The target is a DUF4833 domain-containing protein from Bacteroidota.

Target sequence: MNFLLSIWLVTMAMAPVREAPKAEPCECTIGNQFPTPPKDQGSLFYIQRTPNTNTIMYDVNLDRGVPNEEEPVRVYWLRYGENGQKEDLSYIQRHYAYGIKSRKLENNTFELRFVSYKKLPFYLSRSARDNRYHILATVNGKQIEVSRVFLQIEGGSFWLPNVVCAQVKGVDPVSGKEVIQSFKP

Starting nanobody, numbered sequentially along the chain: QVQLVESGGGLVQAGGSLRLSCTASGYIFSRSIMAWYRQAPGKERELVAAIFPNGHTIYADSVKGRFTISRDNTKNTVSLQMDSLKPEDTAVYYCNAELPPDTPLPQYEFWGQGTQVTVSS

Predicted structure:
Amino acid sequence: MNFLLSIWLVTMAMAPVREAPKAEPCECTIGNQFPTPPKDQGSLFYIQRTPNTNTIMYDVNLDRGVPNEEEPVRVYWLRYGENGQKEDLSYIQRHYAYGIKSRKLENNTFELRFVSYKKLPFYLSRSARDNRYHILATVNGKQIEVSRVFLQIEGGSFWLPNVVCAQVKGVDPVSGKEVIQSFKP
Amino acid sequence: QVQLVESGGGLVQAGGSLRLSCTASGYIFSRSIMAWYRQAPGKERELVAAIFPNGHTIYADSVKGRFTISRDNTKNTVSLQMDSLKPEDTAVYYCNAELPPDTPLPQYEFWGQGTQVTVSS
Repeated sequence: MNFLLSIWLVTMAMAPVREAPKAEPCECTIGNQFPTPPKDQGSLFYIQRTPNTNTIMYDVNLDRGVPNEEEPVRVYWLRYGENGQKEDLSYIQRHYAYGIKSRKLENNTFELRFVSYKKLPFYLSRSARDNRYHILATVNGKQIEVSRVFLQIEGGSFWLPNVVCAQVKGVDPVSGKEVIQSFKP
Repeated sequence: QVQLVESGGGLVQAGGSLRLSCTASGYIFSRSIMAWYRQAPGKERELVAAIFPNGHTIYADSVKGRFTISRDNTKNTVSLQMDSLKPEDTAVYYCNAELPPDTPLPQYEFWGQGTQVTVSS
């Protein structure tokens, strides 16, 4: 799995958003129609990946209106490849694949990193625009309020997929216009 | 019906060794991360070690350097060699198989019934 065994320490200034290391450009090919998960007040983003439509959901975990300090993001499956049911991540999926490591910053802001891919920091913060929590990332020099991550997988093994392209979709947090950026992880 | 069959548990003195084994059906085994979990009385189940189909391994910090997980794909068997055993290693040990989440089956995780390991001081 390209997300396993990667441990990178990144020194952060007080600024909440940091540009990820520059990656090779790519163009993701989305061959299957993927369902759009429902959104509610706690929804942050989701991950979809070939070859099936099973979706990993990332929701803010609020404790009396602020993110829980130990677990600011809840992560779970929607199994669209079957009946769309919710399922918990297994221990290994949570700790070695799709889970989140968090570091609390000031003002209930968190630096987040995937346990399996630490090169792209995400930032959880409350937006003054709508008073809701969002995920911010910088990809290829563009700031994105993230809604979807898509992973194009071509080859590899069941547990060590060859991720040939990653697409981050969302909106520009200032203009609200759609932003889509892709990179080779 | 999928069955994981554990063996090798027992009573051993501190500093001793045991070897646990677990066998699964070939379809499940060949695609799965095979793992050992343990649960002591009054405690939550914890991961001890896991081994991926390609041979990559994961160990809990508490057992690293003392336990070795291995898999034999021709016999569909995962083993846990436990050396330098401590009383704190006393628990029921469970074999676990986890299929890839994109497998077209209704169940992705399978558990054995457990085997008792007791380490006396």

All structures and effects described here are computed, not measured, and come from comparing predicted interfaces.

Trial 1 makes E98→D in the binder's CDR3, and the predicted affinity is compromised. E98 hydrogen-bonds to target S90 and Q93 and rests against target W159. Aspartate keeps the charge but retains only the S90 bond, probably because it is one methylene shorter. The starting design is kept.

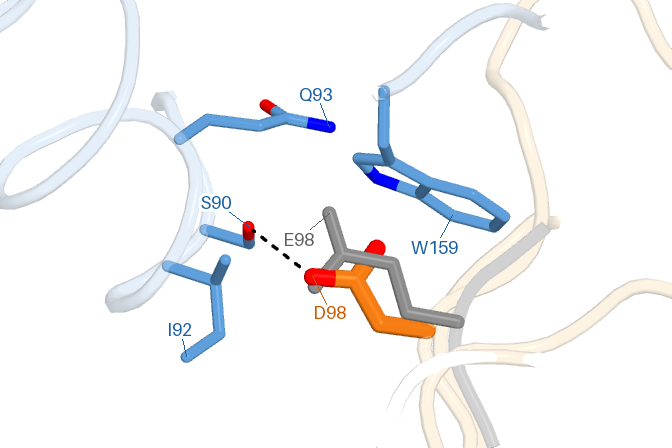
E98→D near target S90, Q93 and W159, with the old side chain in gray, the new one in orange and target residues in blue. Only one of the repeated predictions is pictured each time, with dashes for its possible hydrogen bonds; the text counts only contacts that most of the models share.

In trial 2, swapping in Y108→M in CDR3 is expected to leave the nanobody an equally good binder. Y108 lies against target R79 and hydrogen-bonds to target E82. Methionine keeps the R79 contact without the bond, which suggests that the tyrosine hydroxyl contributes little. The mutation is not retained.

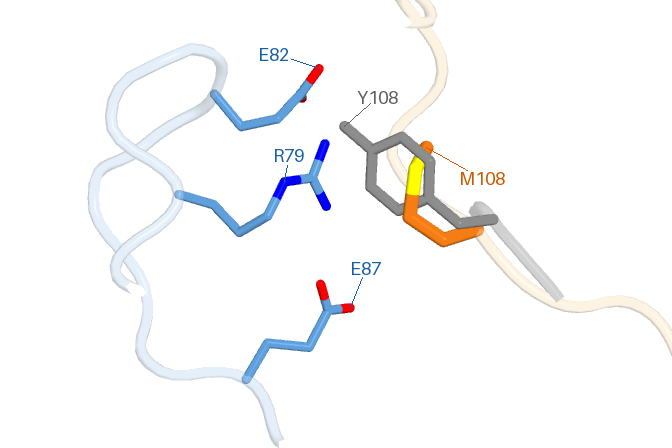
Y108→M beside target R79, E82 and E87.

Trial 3 tests Y108→R, and the modelled complex is likely tighter than with the best design so far. Arginine replaces the hydrogen bond with salt bridges to target E82 and E87, and binder D102 also gains a salt bridge to target R49. These gains appear to outweigh placing a positive charge near target R79. R108 is carried forward.

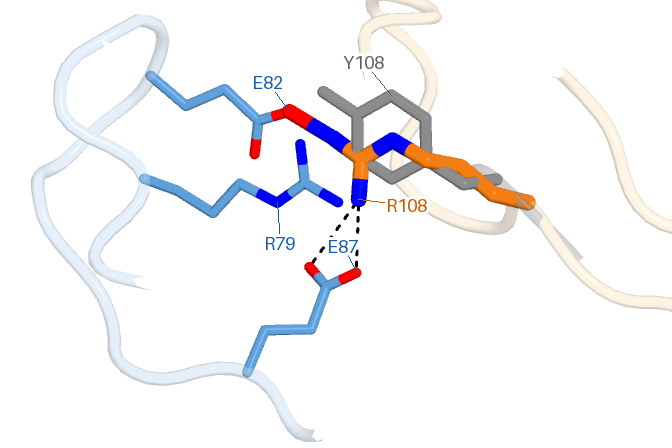
Y108→R among target R79, E82 and E87.

With I33→V + E98→D + P100→D + E109→Q in trial 4, the predicted association seems to improve. In CDR1, V33 preserves the isoleucine's contacts with target I92 and W159. In CDR3, D98 again keeps only the bond to target S90, D100 merely grazes target F158 and W159 where proline sat against them, and Q109 settles more closely against S90. Binder F52 gains contact with target I92, and binder P101 with target Q93 and F158. No single mutation can be credited, and E98→D alone was unfavorable, so the gain may lie in how the loops fit together. All four are carried forward.

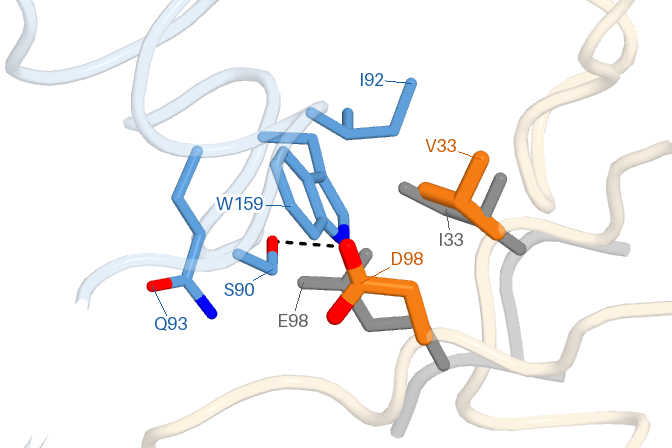
E98→D and I33→V near target S90, I92, Q93 and W159.

Trial 5 combines P101→A + D102→P + L105→Y + R108→K in CDR3, and the predicted affinity is severely compromised. P101 nestles among target W77, Q93 and F158, with a backbone hydrogen bond to target R79, whereas alanine only brushes F158. P102 gives up the salt bridge to target R49 and a hydrogen bond to target N52. K108 pairs with target E82 but no longer E87, and Y105 loses the leucine's marginal contact with E82. The damage probably reflects these losses together, and the set is discarded.

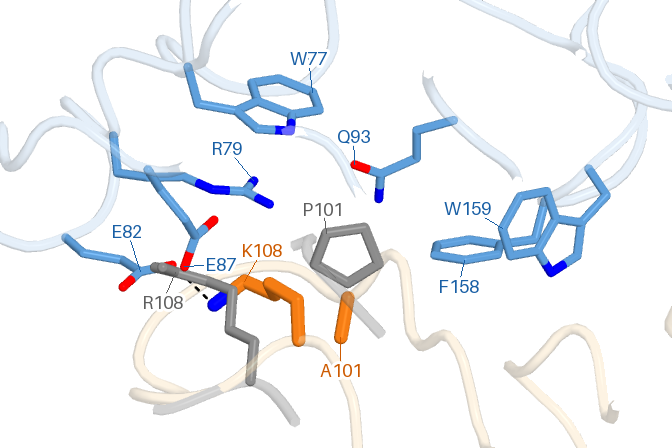
R108→K and P101→A with target W77, R79, E82, E87 and F158.

In trial 6, introducing V33→N + F52→H + I58→Y + D100→L is expected to make the nanobody a far weaker binder. No reliable binding pose emerges, so the new contacts are unknown. Beforehand, V33 and the CDR2 residue F52 cover target I92 and W159, while I58, also in CDR2, meets target Y96. More polar side chains at 33 and 52 may suit that hydrophobic surface poorly, although their effects are not separated from the others. None is retained.

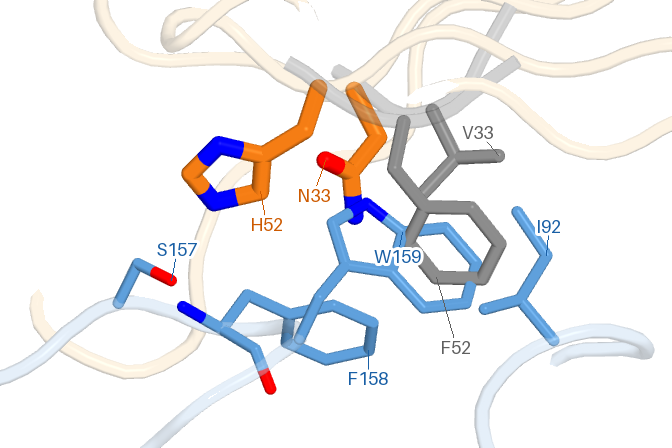
F52→H and V33→N near target I92, F158 and W159.

Trial 7 takes D100→L alone, and the modelled complex is likely looser than with the best design so far. Leucine makes fuller contact with target F158 and W159 than aspartate does, and binder D102 gains a hydrogen bond to target N54, but binder P101 loses target Q93. These contacts do not readily explain the decline. It is smaller than in trial 6, implicating the other mutations there as well. D100 stays.

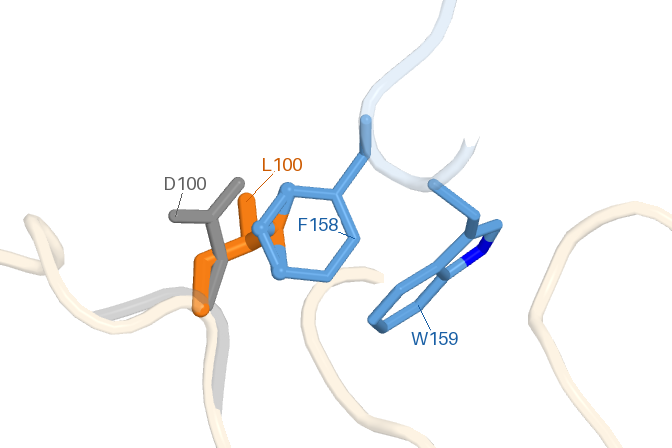
D100→L beside target F158 and W159.

With D102→A in trial 8, the predicted association seems to deteriorate sharply. The CDR3 aspartate forms a salt bridge with R49 on a target strand and a hydrogen bond with N52 in a target loop. Alanine can do neither and only skims target R79. This single change points to the carboxylate as a major anchor, and D102 is kept.

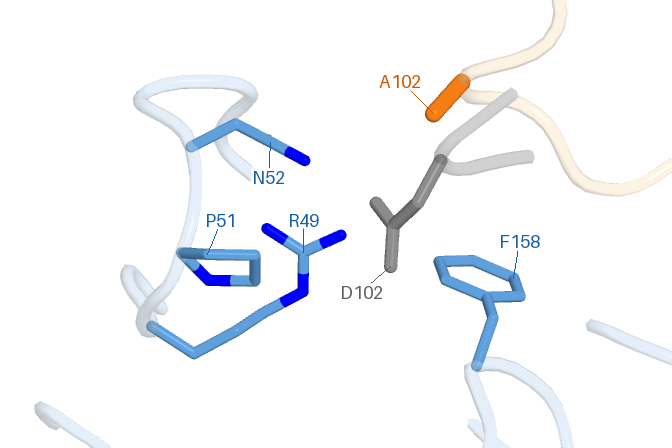
D102→A near target R49, P51, N52 and F158.

Trial 9 makes D98→S, and the predicted affinity is heavily compromised. D98 hydrogen-bonds to target S90, while serine holds no stable contact with the target. Although also polar, it is shorter and uncharged, and presumably cannot sustain the bond. D98 remains.

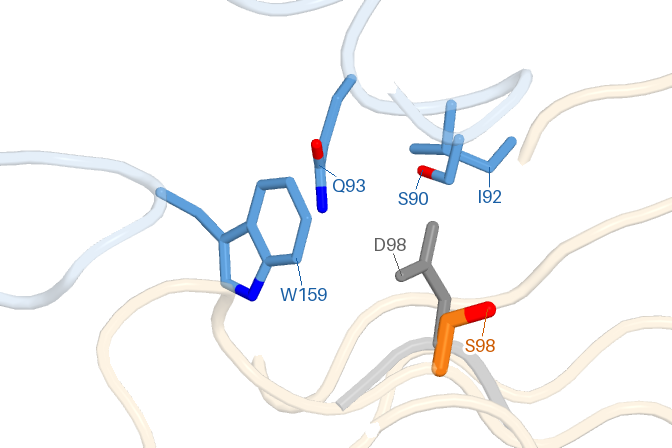
D98→S near target S90, I92, Q93 and W159.

In trial 10, swapping in P101→Q is predicted to leave binding about as strong as before. Glutamine preserves the contacts with target W77 and F158 and the backbone bond to target R79, but loses target Q93. It adds hydrogen bonds to target R79 and E87 and a backbone bond to target N54, while binder D100 moves against target W159. The added bonds may only offset the cost of burying a flexible, polar side chain in place of a rigid ring. P101 is kept.

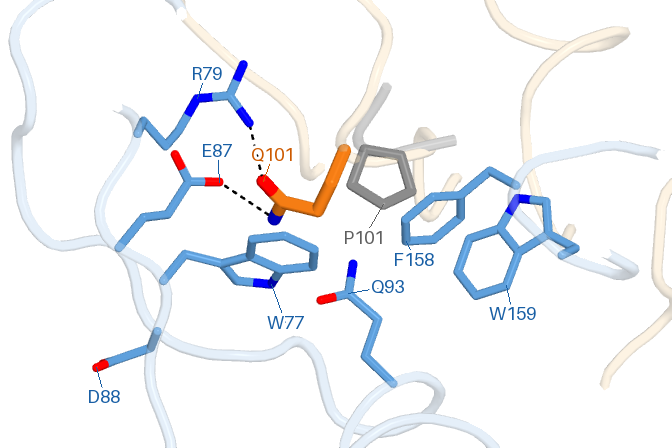
P101→Q among target W77, R79, E87, Q93 and F158.

Trial 11 tests F52→Y in CDR2, and the modelled complex is likely tighter than with the best design so far. The ring stays on target W159 and exchanges target I92 for L160. No hydrogen bond is seen for the new hydroxyl, but CDR3 gains a backbone bond between D98 and target W159, a bond from D100 to the backbone of target F158, and closer contact between R108 and target E87. Binder P101 loses target Q93. The benefit may therefore be indirect, through better seating on the target loop bearing F158, W159 and L160. Y52 is carried forward.

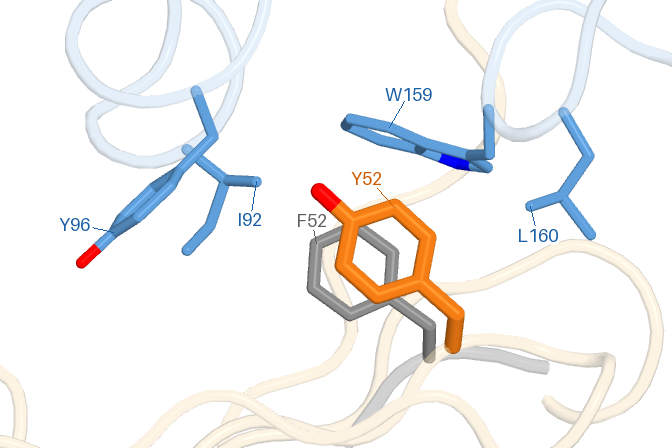
F52→Y near target I92, Y96, W159 and L160.

With V33→Y in trial 12, the predicted association seems to deteriorate greatly, and the variant cannot be placed on the target with confidence. V33 sits against target W159, a contact that isoleucine also made. A large aromatic ring probably does not fit in this space, so V33 stays.

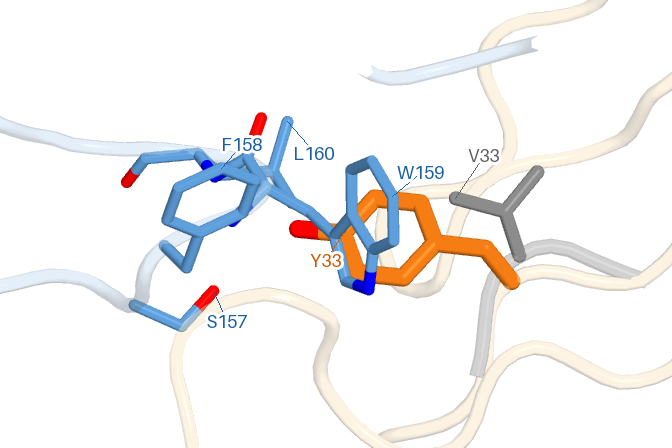
V33→Y, laid onto the earlier design's pose, near target S157, F158, W159 and L160.

Trial 13 combines Y52→H + I58→N + P101→F + R108→H, and the predicted affinity is severely compromised, with no dependable pose. The original binder residues cover much of the site: Y52 meets target W159 and L160, I58 meets Y96, P101 meets W77 and F158, and R108 pairs with E82 and E87. Histidine is shorter than arginine and mostly neutral, and asparagine is a poor substitute for a hydrophobic contact, but the cause cannot be assigned. The set is discarded.

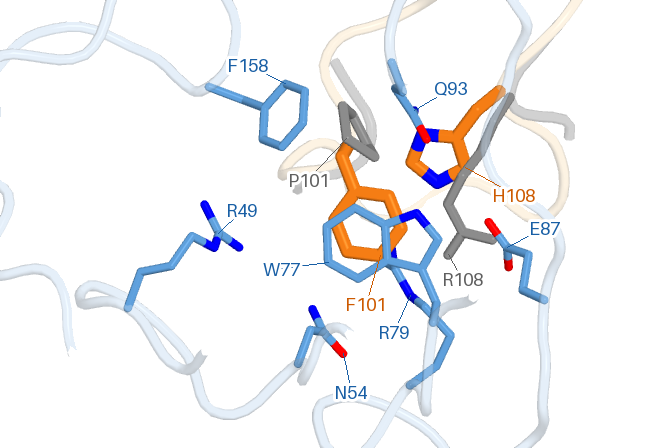
P101→F and R108→H, laid onto the earlier design's pose, near target W77, R79, E87 and F158.

In trial 14, introducing R31→H + V33→P + L99→H + D102→Q is expected to give a much weaker binder, again without a trustworthy pose. R31 in CDR1 and L99 in CDR3 only graze target W159, while V33 contacts it directly. Glutamine at 102 lacks the charge that pairs with target R49, a plausible contributor given trial 8, and proline at 33 may distort the backbone. None is retained.

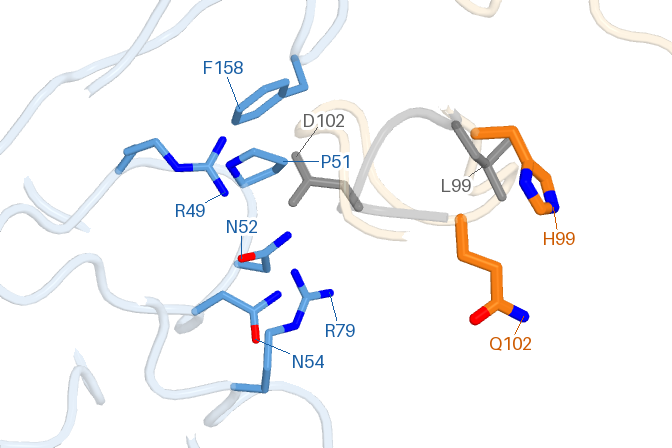
D102→Q and L99→H, laid onto the earlier design's pose, near target R49, N52, R79 and F158.

Trial 15 tests Y52→K + N54→E + D100→N + P101→Y, and the modelled complex is likely much looser than with the best design so far. In CDR2, K52 keeps target W159 and bonds to its backbone but loses target L160, while E54 keeps L160 and adds a hydrogen bond to target S157. In CDR3, Y101 keeps the proline's contacts and adds target Q93, while N100 still touches target F158 but loses the bond to its backbone. Binder P53 gains contact with W159, but the backbone bond between binder D98 and W159 disappears, as does the close fit of binder R108 against target E87. The new contacts apparently fail to compensate for these losses, and the set is discarded.

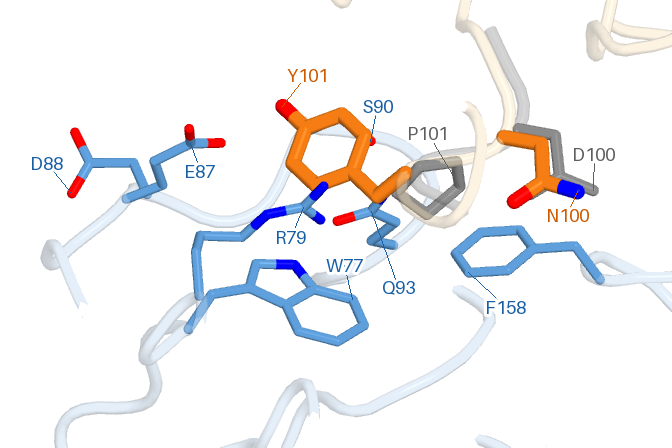
P101→Y and D100→N near target W77, R79, Q93 and F158.

The best design overall is that of trial 11, which carries I33→V + F52→Y + E98→D + P100→D + Y108→R + E109→Q and is predicted to bind far better than the starting nanobody, with a confidently modelled interface.

Final sequence: QVQLVESGGGLVQAGGSLRLSCTASGYIFSRSVMAWYRQAPGKERELVAAIYPNGHTIYADSVKGRFTISRDNTKNTVSLQMDSLKPEDTAVYYCNADLDPDTPLPQRQFWGQGTQVTVSS

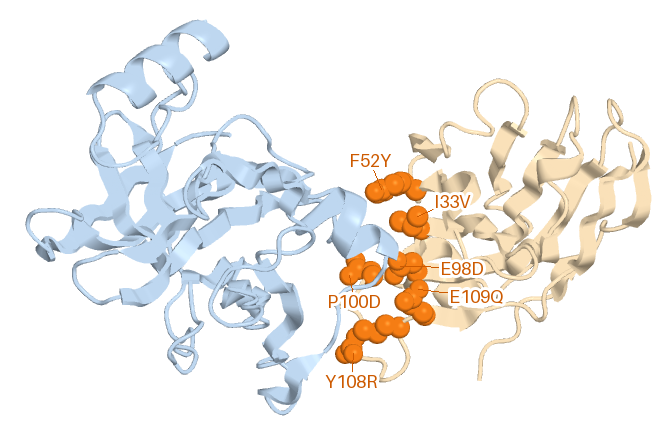
The final complex, with the target in pale blue, the binder in pale orange and side chains that differ from the start as orange spheres.

For this target, the predictions favor a close fit around F158, W159 and L160, supported by well-placed charges in CDR3. The binder does best with a compact aliphatic residue at 33 and tyrosine at 52, both against target W159. Aspartate at 102 pairs with target R49, and arginine at 108 bridges target E82 and E87. Position 98 favors an acid that reaches target S90, with glutamate preferred in the starting design and aspartate serving in the final one. Aspartate is preferred over leucine at 100, and either proline or glutamine fits against target W77 and F158 at 101. Binder Y37, L47 and I58 cover the target helix at Y91, I92 and Y96, although none was varied alone. The predictions disfavor a bulky ring at 33 and removal of the carboxylate at 98 or 102, and added contacts alone, as at 100 and 101, do not ensure tighter predicted binding.